# Editing a nanobody against a Rhizomicrobium anti-anti-sigma regulatory factor

The target is an anti-anti-sigma regulatory factor from Rhizomicrobium, or possibly one domain of it.

Target sequence: MDEQVTLPPVADLTEAGPLKDRFLQAISSGTSLTVDASAVQRVSSPCLQVLVAGKQSFAKAGGASLTITDPSEAFRETASVLGLLDALELGK

Starting nanobody, numbered sequentially along the chain: QVQLQESGGGLVQAGGSLRLSCAASGSISGIDIMGWYRQAPGKQRELVAHSLSNGITFYADSVKGRFTISRDNAKNTVYLQMNSLKPEDTAVYYCNALILDPNFSLDVYWGQGTQVTVSS

Here is the predicted structure of the unmutated complex.
């Protein structure tokens, strides 16, 4: 079964520790991880960079992927302003 | 920079046991995941087991109950105890090490492999 983590309404670098733990467990078990961004009201640039690096690391590990789902308008707008939509596979 | 050295492979009869070892060396402060993969002739490399530094382990379904991964963090060494071996376990076994650095970039290291041959 795929694993899921939900970002809080304010998503900043306080998420890095929990995300690292979830990334390592998913990579180790070969399980894809879905990041639900629907509740996000504010997201920091460092948190977005963690997600970008995570997608690259899952791809490098092979066998599993990291996917952002249901991005809120605030999440998408911040990613767009920072030029990260394509890296997060949210481009349109 | 991490170098991995496997040992303990060999020829064994079906039903027998082997213990593989893999020692990591180099200038690193910690390894997040150490594990074992195997590749039989004509097949893709497949996961056998992973050991996380926090003690969590994962096993492929084909080896559950027969193989046990363990880790000595002081020696940066991972072990694979292989019991009740079957001819289909015949493969080159590769140790690996994964480090997720503070920037969430994954570094992946592989050993050279050790042959395990299980005769019927």
């Amino acid at each position: 079964m795929d694993e899921q983590v939900t970002l809080p309404p304010v998503a900043d670098l306080t998420e890095a520790g929990p995300l690292k733990d979830r990334f390592l467990q998913a990579i180790s078990s070969g399980t894809s991880l879905t990041v639900d961004a629907s509740a996000v009201q504010r997201v920091s640039s460092p948190c977005l960079q963690v997600l970008v690096a995570g997608k690259q690391s899952f791809a490098k590990a092979g066998g599993a992927s990291l996917t952002i789902t249901d991005p809120s308008e605030a999440f998408r707008e911040t990613a767009s302003v920072l030029g990260l939509l394509d890296a997060l596979e949210l481009g349109k | 920079q991490v170098q991995l050295q496997e040992s303990g492979g060999g020829l064994v009869q079906a039903g027998g046991s082997l213990r593989l070892s893999c020692a990591a060396s180099g200038s690193i402060s910690g390894i997040d995941i150490m594990g074992w993969y195997r590749q039989a002739p004509g097949k893709q490399r497949e996961l056998v087991a992973h050991s996380l530094s926090n003690g969590i382990t994962f096993y492929a379904d084909s080896v559950k109950g027969r193989f046990t991964i363990s880790r000595d963090n002081a020696k940066n060494t991972v072990y694979l105890q292989m019991n009740s071996l079957k001819p289909e376990d015949t493969a080159v076994y590769y140790c690996n090490a994964l480090i997720l650095d503070p920037n969430f970039s994954l570094d992946v290291y592989w050993g050279q492999g050790t042959q395990v041959t299980v005769s019927s």

All structures and binding effects described here come from prediction, not experiment.

## Phe58 to Ile and Leu106 to Phe

The first mutant combines Phe58 to Ile with Leu106 to Phe and is predicted to bind much more weakly than the starting design, our reference. In the reference, CDR2's Phe58 rests against target Ser28 and Ser29. CDR3's Leu106 lies against target Ser57 and Ala61, while its backbone hydrogen-bonds to Ser57 and Lys60. The mutant cannot be placed reliably on the target, so its contacts are unknown, and either edit could be responsible.

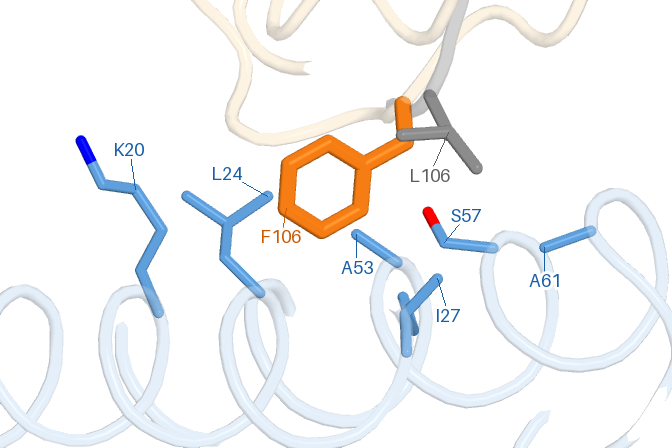
Leu106 to Phe near target Ile27, Ser57 and Ala61, with the old side chain gray, the new one orange and target residues blue. Throughout, dashed lines are the polar contacts of just the one model drawn; the text counts only contacts that most of the models share.

## His50 to Tyr and Asp107 to Ser

Together, His50 to Tyr and Asp107 to Ser are predicted to be strongly deleterious. His50 in CDR2 sits against target Ser28 and hydrogen-bonds to it, including to its backbone, whereas Asp107 in CDR3 only grazes Lys60. No dependable complex emerges. The longer tyrosine may disrupt the histidine's bonds, though the lost charge could also matter.

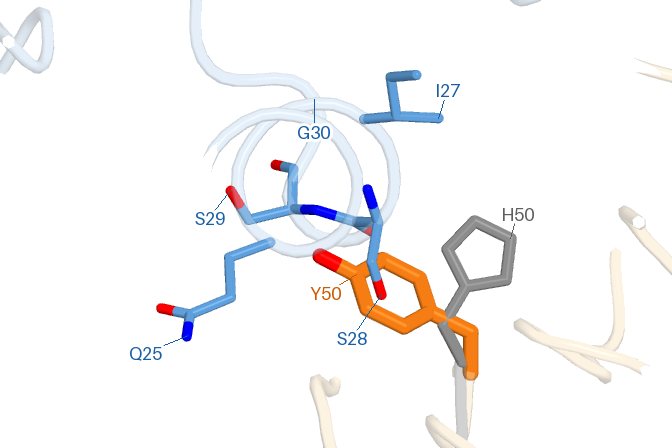
His50 to Tyr, overlaid on the reference pose, near target Ile27, Ser28 and Ser29.

## Ile56 to Tyr

Changing Ile56 to Tyr is predicted to be neutral. Both side chains lean on target Gln25 from CDR2, so the ring finds no new partner. Nearby, target Ser28 loses one hydrogen bond from His50 and its contact with Phe58. Position 56 seems to have room for bulk without profiting from it, and the reference keeps isoleucine.

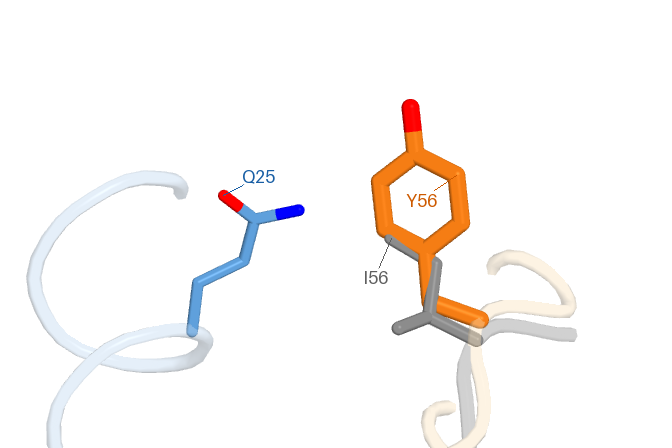
Ile56 to Tyr beside target Gln25.

## Leu100 to Tyr

With Leu100 to Tyr, the mutant comes out far behind in the prediction. This CDR3 leucine nestles among target Lys20, Phe23 and Leu24 on a helix, and its backbone hydrogen-bonds to Lys20. The mutant's placement is uncertain, plausibly because a rigid, hydroxyl-tipped ring fits this greasy patch poorly.

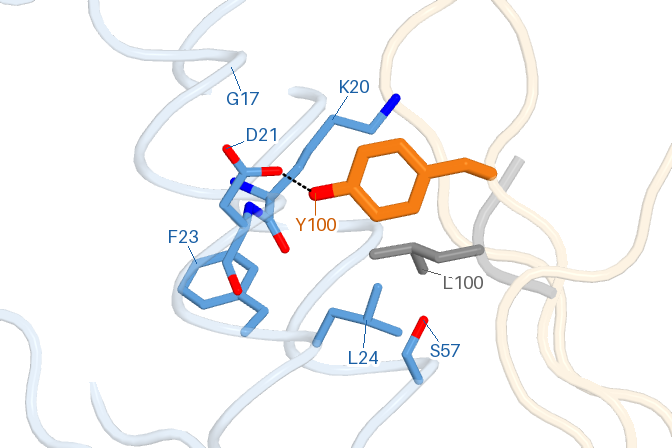
Leu100 to Tyr near target Lys20, Phe23 and Leu24.

## His50 to Met and Leu100 to Gln

Pairing His50 to Met with Leu100 to Gln is predicted to weaken binding greatly. Methionine cannot reproduce histidine's hydrogen bonding to target Ser28, and glutamine brings a polar amide to a spot bordered by target Phe23 and Leu24. Either mismatch might explain why no trustworthy arrangement is found.

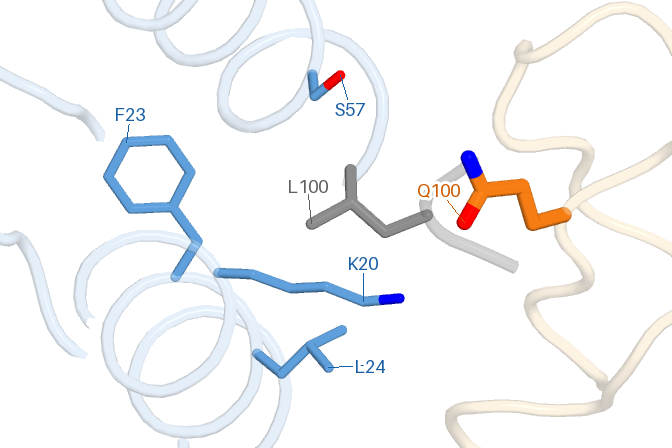
Leu100 to Gln, overlaid on the reference pose, near target Lys20, Phe23 and Leu24.

## Asp32 to Thr and Leu100 to Phe

A mutant carrying Asp32 to Thr and Leu100 to Phe falls far behind in the prediction. Asp32 in CDR1 forms a salt bridge with target Lys20 and touches Leu24. Threonine lacks the charge for that bridge, while phenylalanine keeps position 100 hydrophobic but makes it bulkier. The complex is too uncertain to show which matters more.

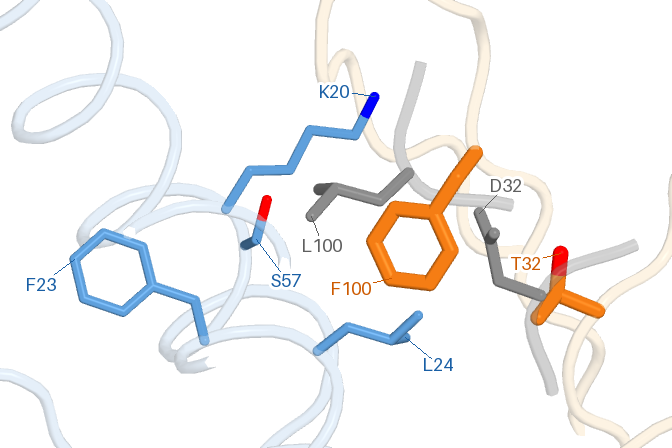
Leu100 to Phe and Asp32 to Thr near target Lys20, Phe23 and Leu24.

## Asp32 to Trp

On its own, Asp32 to Trp is predicted to be highly deleterious. A large neutral ring replaces the small acid paired with target Lys20, and the nanobody no longer settles in a reliable position. Lost charge, crowding or both could be the cause.

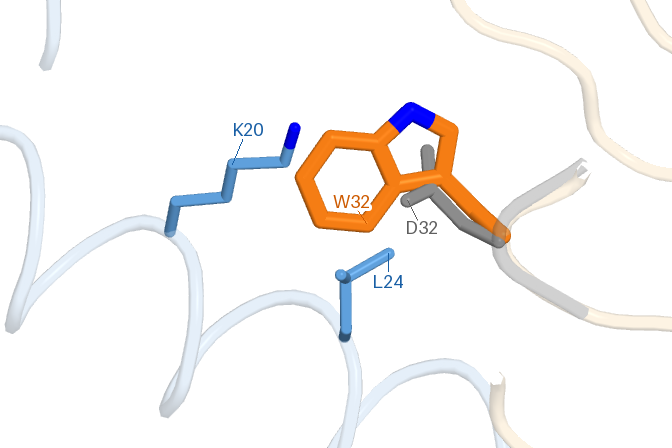
Asp32 to Trp, overlaid on the reference pose, beside target Lys20 and Leu24.

## Leu52 to Phe and Leu100 to Gln

Leu52 to Phe with Leu100 to Gln is predicted to bind far more weakly. Leu52 in CDR2 fits against target Leu24, Gln25 and Ser28, where a ring may be too broad. However, Gln100 also appeared in an earlier mutant whose placement was similarly unresolved, so this says little about Phe52 itself.

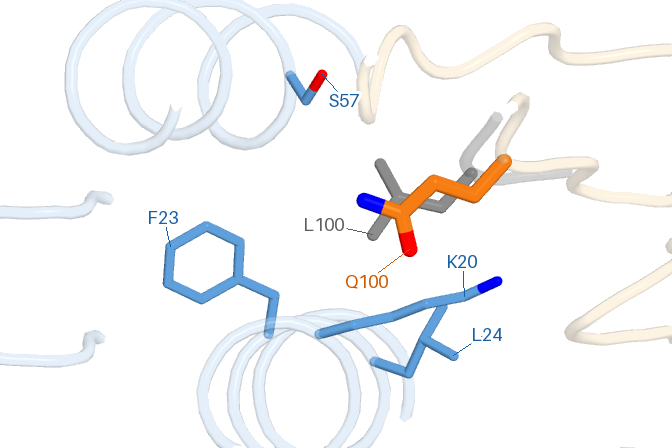
Leu100 to Gln from this mutant, overlaid on the reference pose, near target Lys20, Phe23 and Leu24.

## Asp32 to Ser and Phe58 to Met

The prediction puts Asp32 to Ser plus Phe58 to Met far behind the reference. Serine cannot form the salt bridge to target Lys20, and methionine replaces the flat ring over Ser28 and Ser29. The new contacts cannot be read with confidence, but a loss even with small serine hints that position 32 needs its charge.

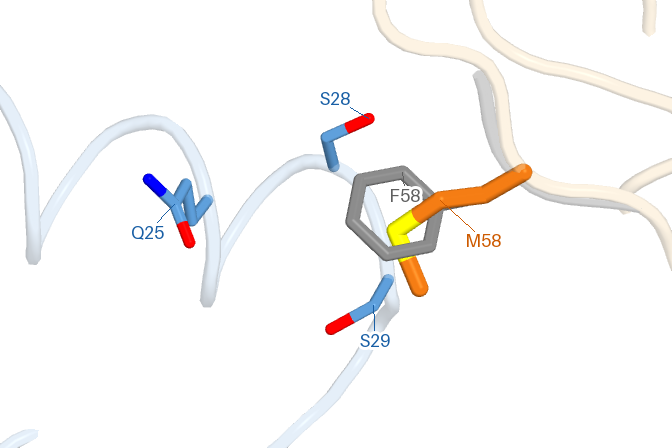
Phe58 to Met, overlaid on the reference pose, near target Gln25, Ser28 and Ser29.

## Val108 to Ile

The edit Val108 to Ile is predicted to be beneficial. Valine in CDR3 only brushes target Lys60, whereas isoleucine, one carbon larger, sits firmly against it. Lysine has a hydrocarbon stem beneath its charged tip, and the extra reach probably takes advantage of that. This mutant becomes the reference.

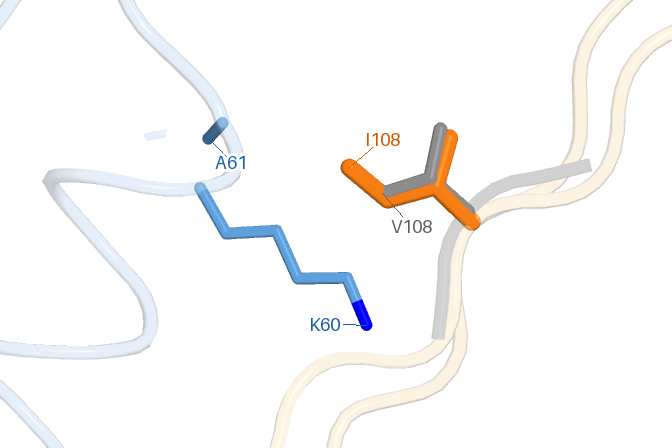
Val108 to Ile beside target Lys60 and Ala61.

## Leu98 to Arg and Ile99 to Thr

Combining Leu98 to Arg with Ile99 to Thr is predicted to be severely deleterious. In CDR3, Leu98 only skims target Ile27 and Ile99 has no lasting target contact, yet the mutant yields no credible complex. The contacts do not explain this; a change in loop shape is one possibility.

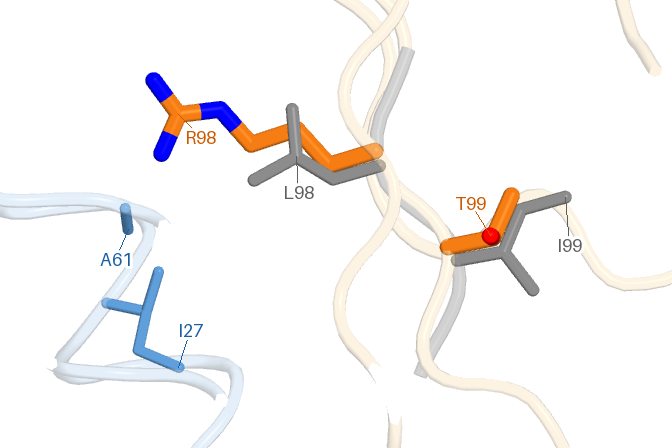
Leu98 to Arg and Ile99 to Thr, with target Ile27 and Ala61.

## Asp32 to His and Ile33 to Gln

With Asp32 to His and Ile33 to Gln, the nanobody is predicted to bind much more weakly. Histidine removes the negative charge facing target Lys20, and glutamine makes CDR1's hydrophobic contact with Leu24 and Ser28 polar. Both could contribute, and the mutant's position on the target remains unclear.

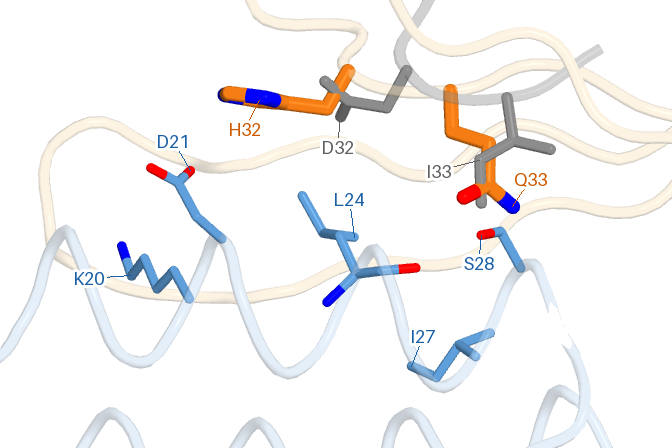
Ile33 to Gln and Asp32 to His near target Lys20, Leu24 and Ser28.

## Leu106 to Tyr

Leu106 to Tyr comes out far behind in the prediction. Leucine lies against the small target residues Ser57 and Ala61, while tyrosine gives no convincing fit. A ring may push the loop away and strain its backbone hydrogen bonds to Ser57 and Lys60, which would also fit the earlier Phe106 mutant.

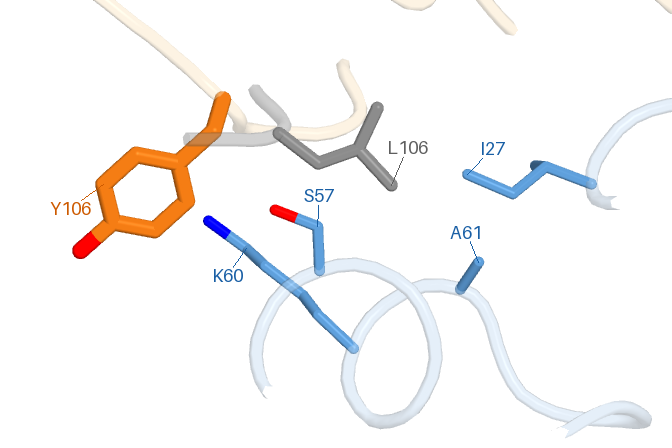
Leu106 to Tyr, overlaid on the reference pose, near target Ser57, Lys60 and Ala61.

## His50 to Gln and Leu98 to Phe

His50 to Gln together with Leu98 to Phe is predicted to be very deleterious. Glutamine can form hydrogen bonds but may not match histidine's geometry at the backbone of target Ser28. Phenylalanine meanwhile adds bulk near target Ile27. With no reliable structure, the two effects cannot be separated.

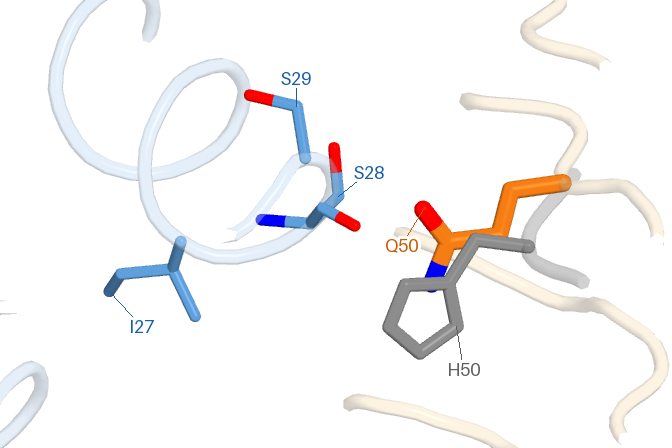
His50 to Gln near target Ile27, Ser28 and Ser29.

## Leu100 to Met and Ser105 to Asn

The mutant with Leu100 to Met and Ser105 to Asn is predicted to bind more tightly. Met100 preserves the backbone hydrogen bond to target Lys20 and the contacts with Lys20, Phe23 and Leu24. Being flexible and nonpolar, it may adapt where rings or an amide cannot. Also in CDR3, Asn105 lightly touches target Ala53 as well as Ser57, which serine already brushed. These small differences do not reveal which edit helps, and both enter the reference.

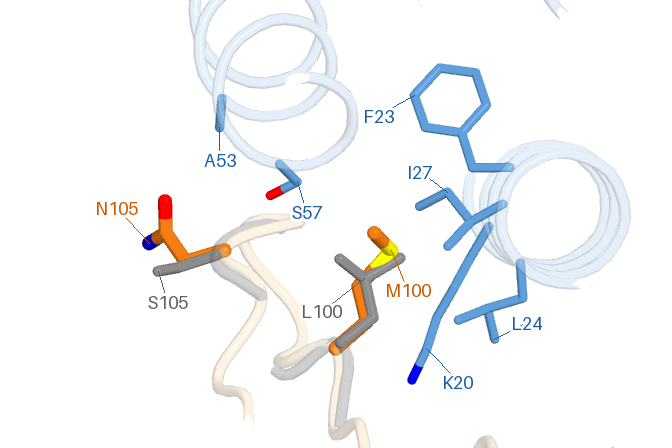
Leu100 to Met and Ser105 to Asn, with target Lys20, Phe23, Leu24, Ala53 and Ser57.

## Asn103 to Asp

Swapping Asn103 to Asp is predicted to weaken binding sharply. Asparagine in CDR3 grazes target Val50 and Ala53, and aspartate retains only the faint Ala53 contact. That hardly explains so large a drop. A negative charge may be costly near this nonpolar surface, or may disturb the loop carrying Phe104.

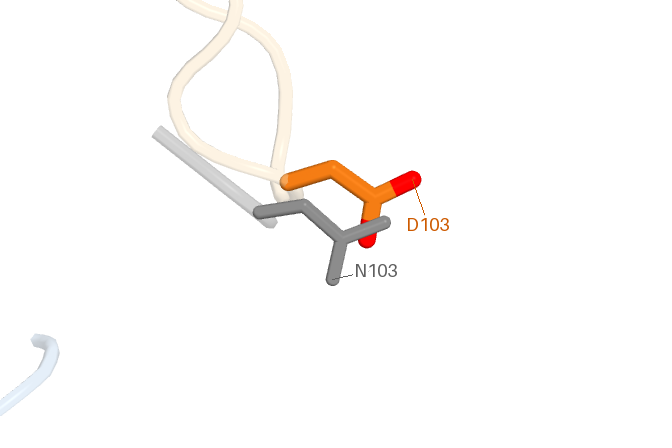
Asn103 to Asp, with no target residue close enough to be drawn.

## Ile56 to Asn and Leu98 to Arg

Ile56 to Asn with Leu98 to Arg comes out ahead in the prediction. Ile56 makes only slight contact with target Gln25 in the current reference, whereas Asn56 hydrogen-bonds to it, a natural pairing of amides. Arg98 skims target Ile27, as leucine did, and now Ala61 too, while the nanobody's Leu106 gains contact with Ile27. Neither edit can take sole credit, and both are kept. Since arginine is tolerated here, Thr99 becomes the likelier cause of the earlier Arg98 mutant's setback, although the backgrounds differ.

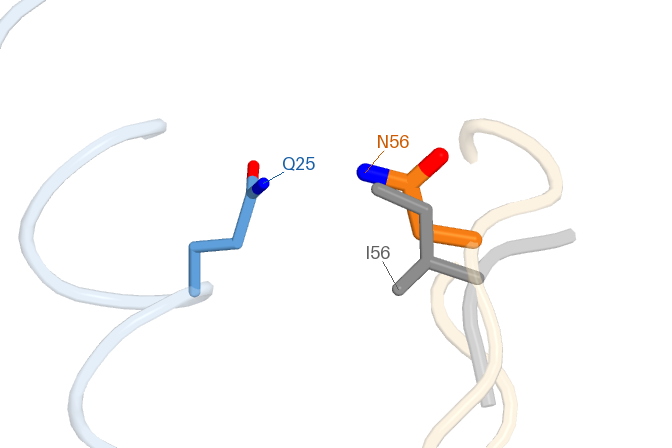
Ile56 to Asn beside target Gln25.

## The final design

The best design carries Ile56 to Asn, Leu98 to Arg, Leu100 to Met, Ser105 to Asn and Val108 to Ile. It is predicted to bind far more tightly than the starting nanobody, with a confidently modelled interface.

Final sequence: QVQLQESGGGLVQAGGSLRLSCAASGSISGIDIMGWYRQAPGKQRELVAHSLSNGNTFYADSVKGRFTISRDNAKNTVYLQMNSLKPEDTAVYYCNARIMDPNFNLDIYWGQGTQVTVSS

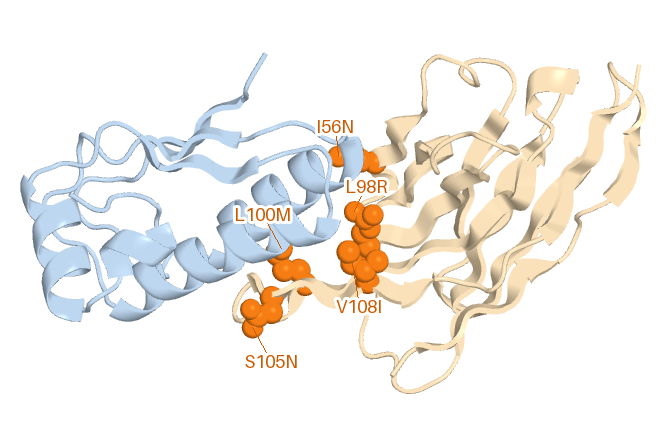
The final complex, with the target pale blue, the nanobody pale orange and the side chains that differ from the start as orange spheres.

## What this target wants from a binder

The predictions favor a close, largely hydrophobic fit to the target's helices, led by CDR3. The nanobody's Phe104, never edited, lies against target Ala16, Leu19, Lys20, Phe23 and Val50, and its backbone hydrogen-bonds to Ser57. Around it, the favored side chains are nonpolar and free of rings: methionine or leucine at 100, leucine at 106 and isoleucine at 108.

In CDR1 and CDR2, the predictions favor Asp32 for target Lys20, His50 for Ser28 and, in a mutant that also has Arg98, Asn56 for Gln25. Ile33, Leu52 and Phe58 supply the surrounding packing and are best retained, though each was changed only alongside another edit.

The predictions discourage aromatic rings at 100 and 106, glutamine at 100, aspartate at 103, and replacing Asp32 or His50. Ile99 also deserves caution despite its lack of steady target contact.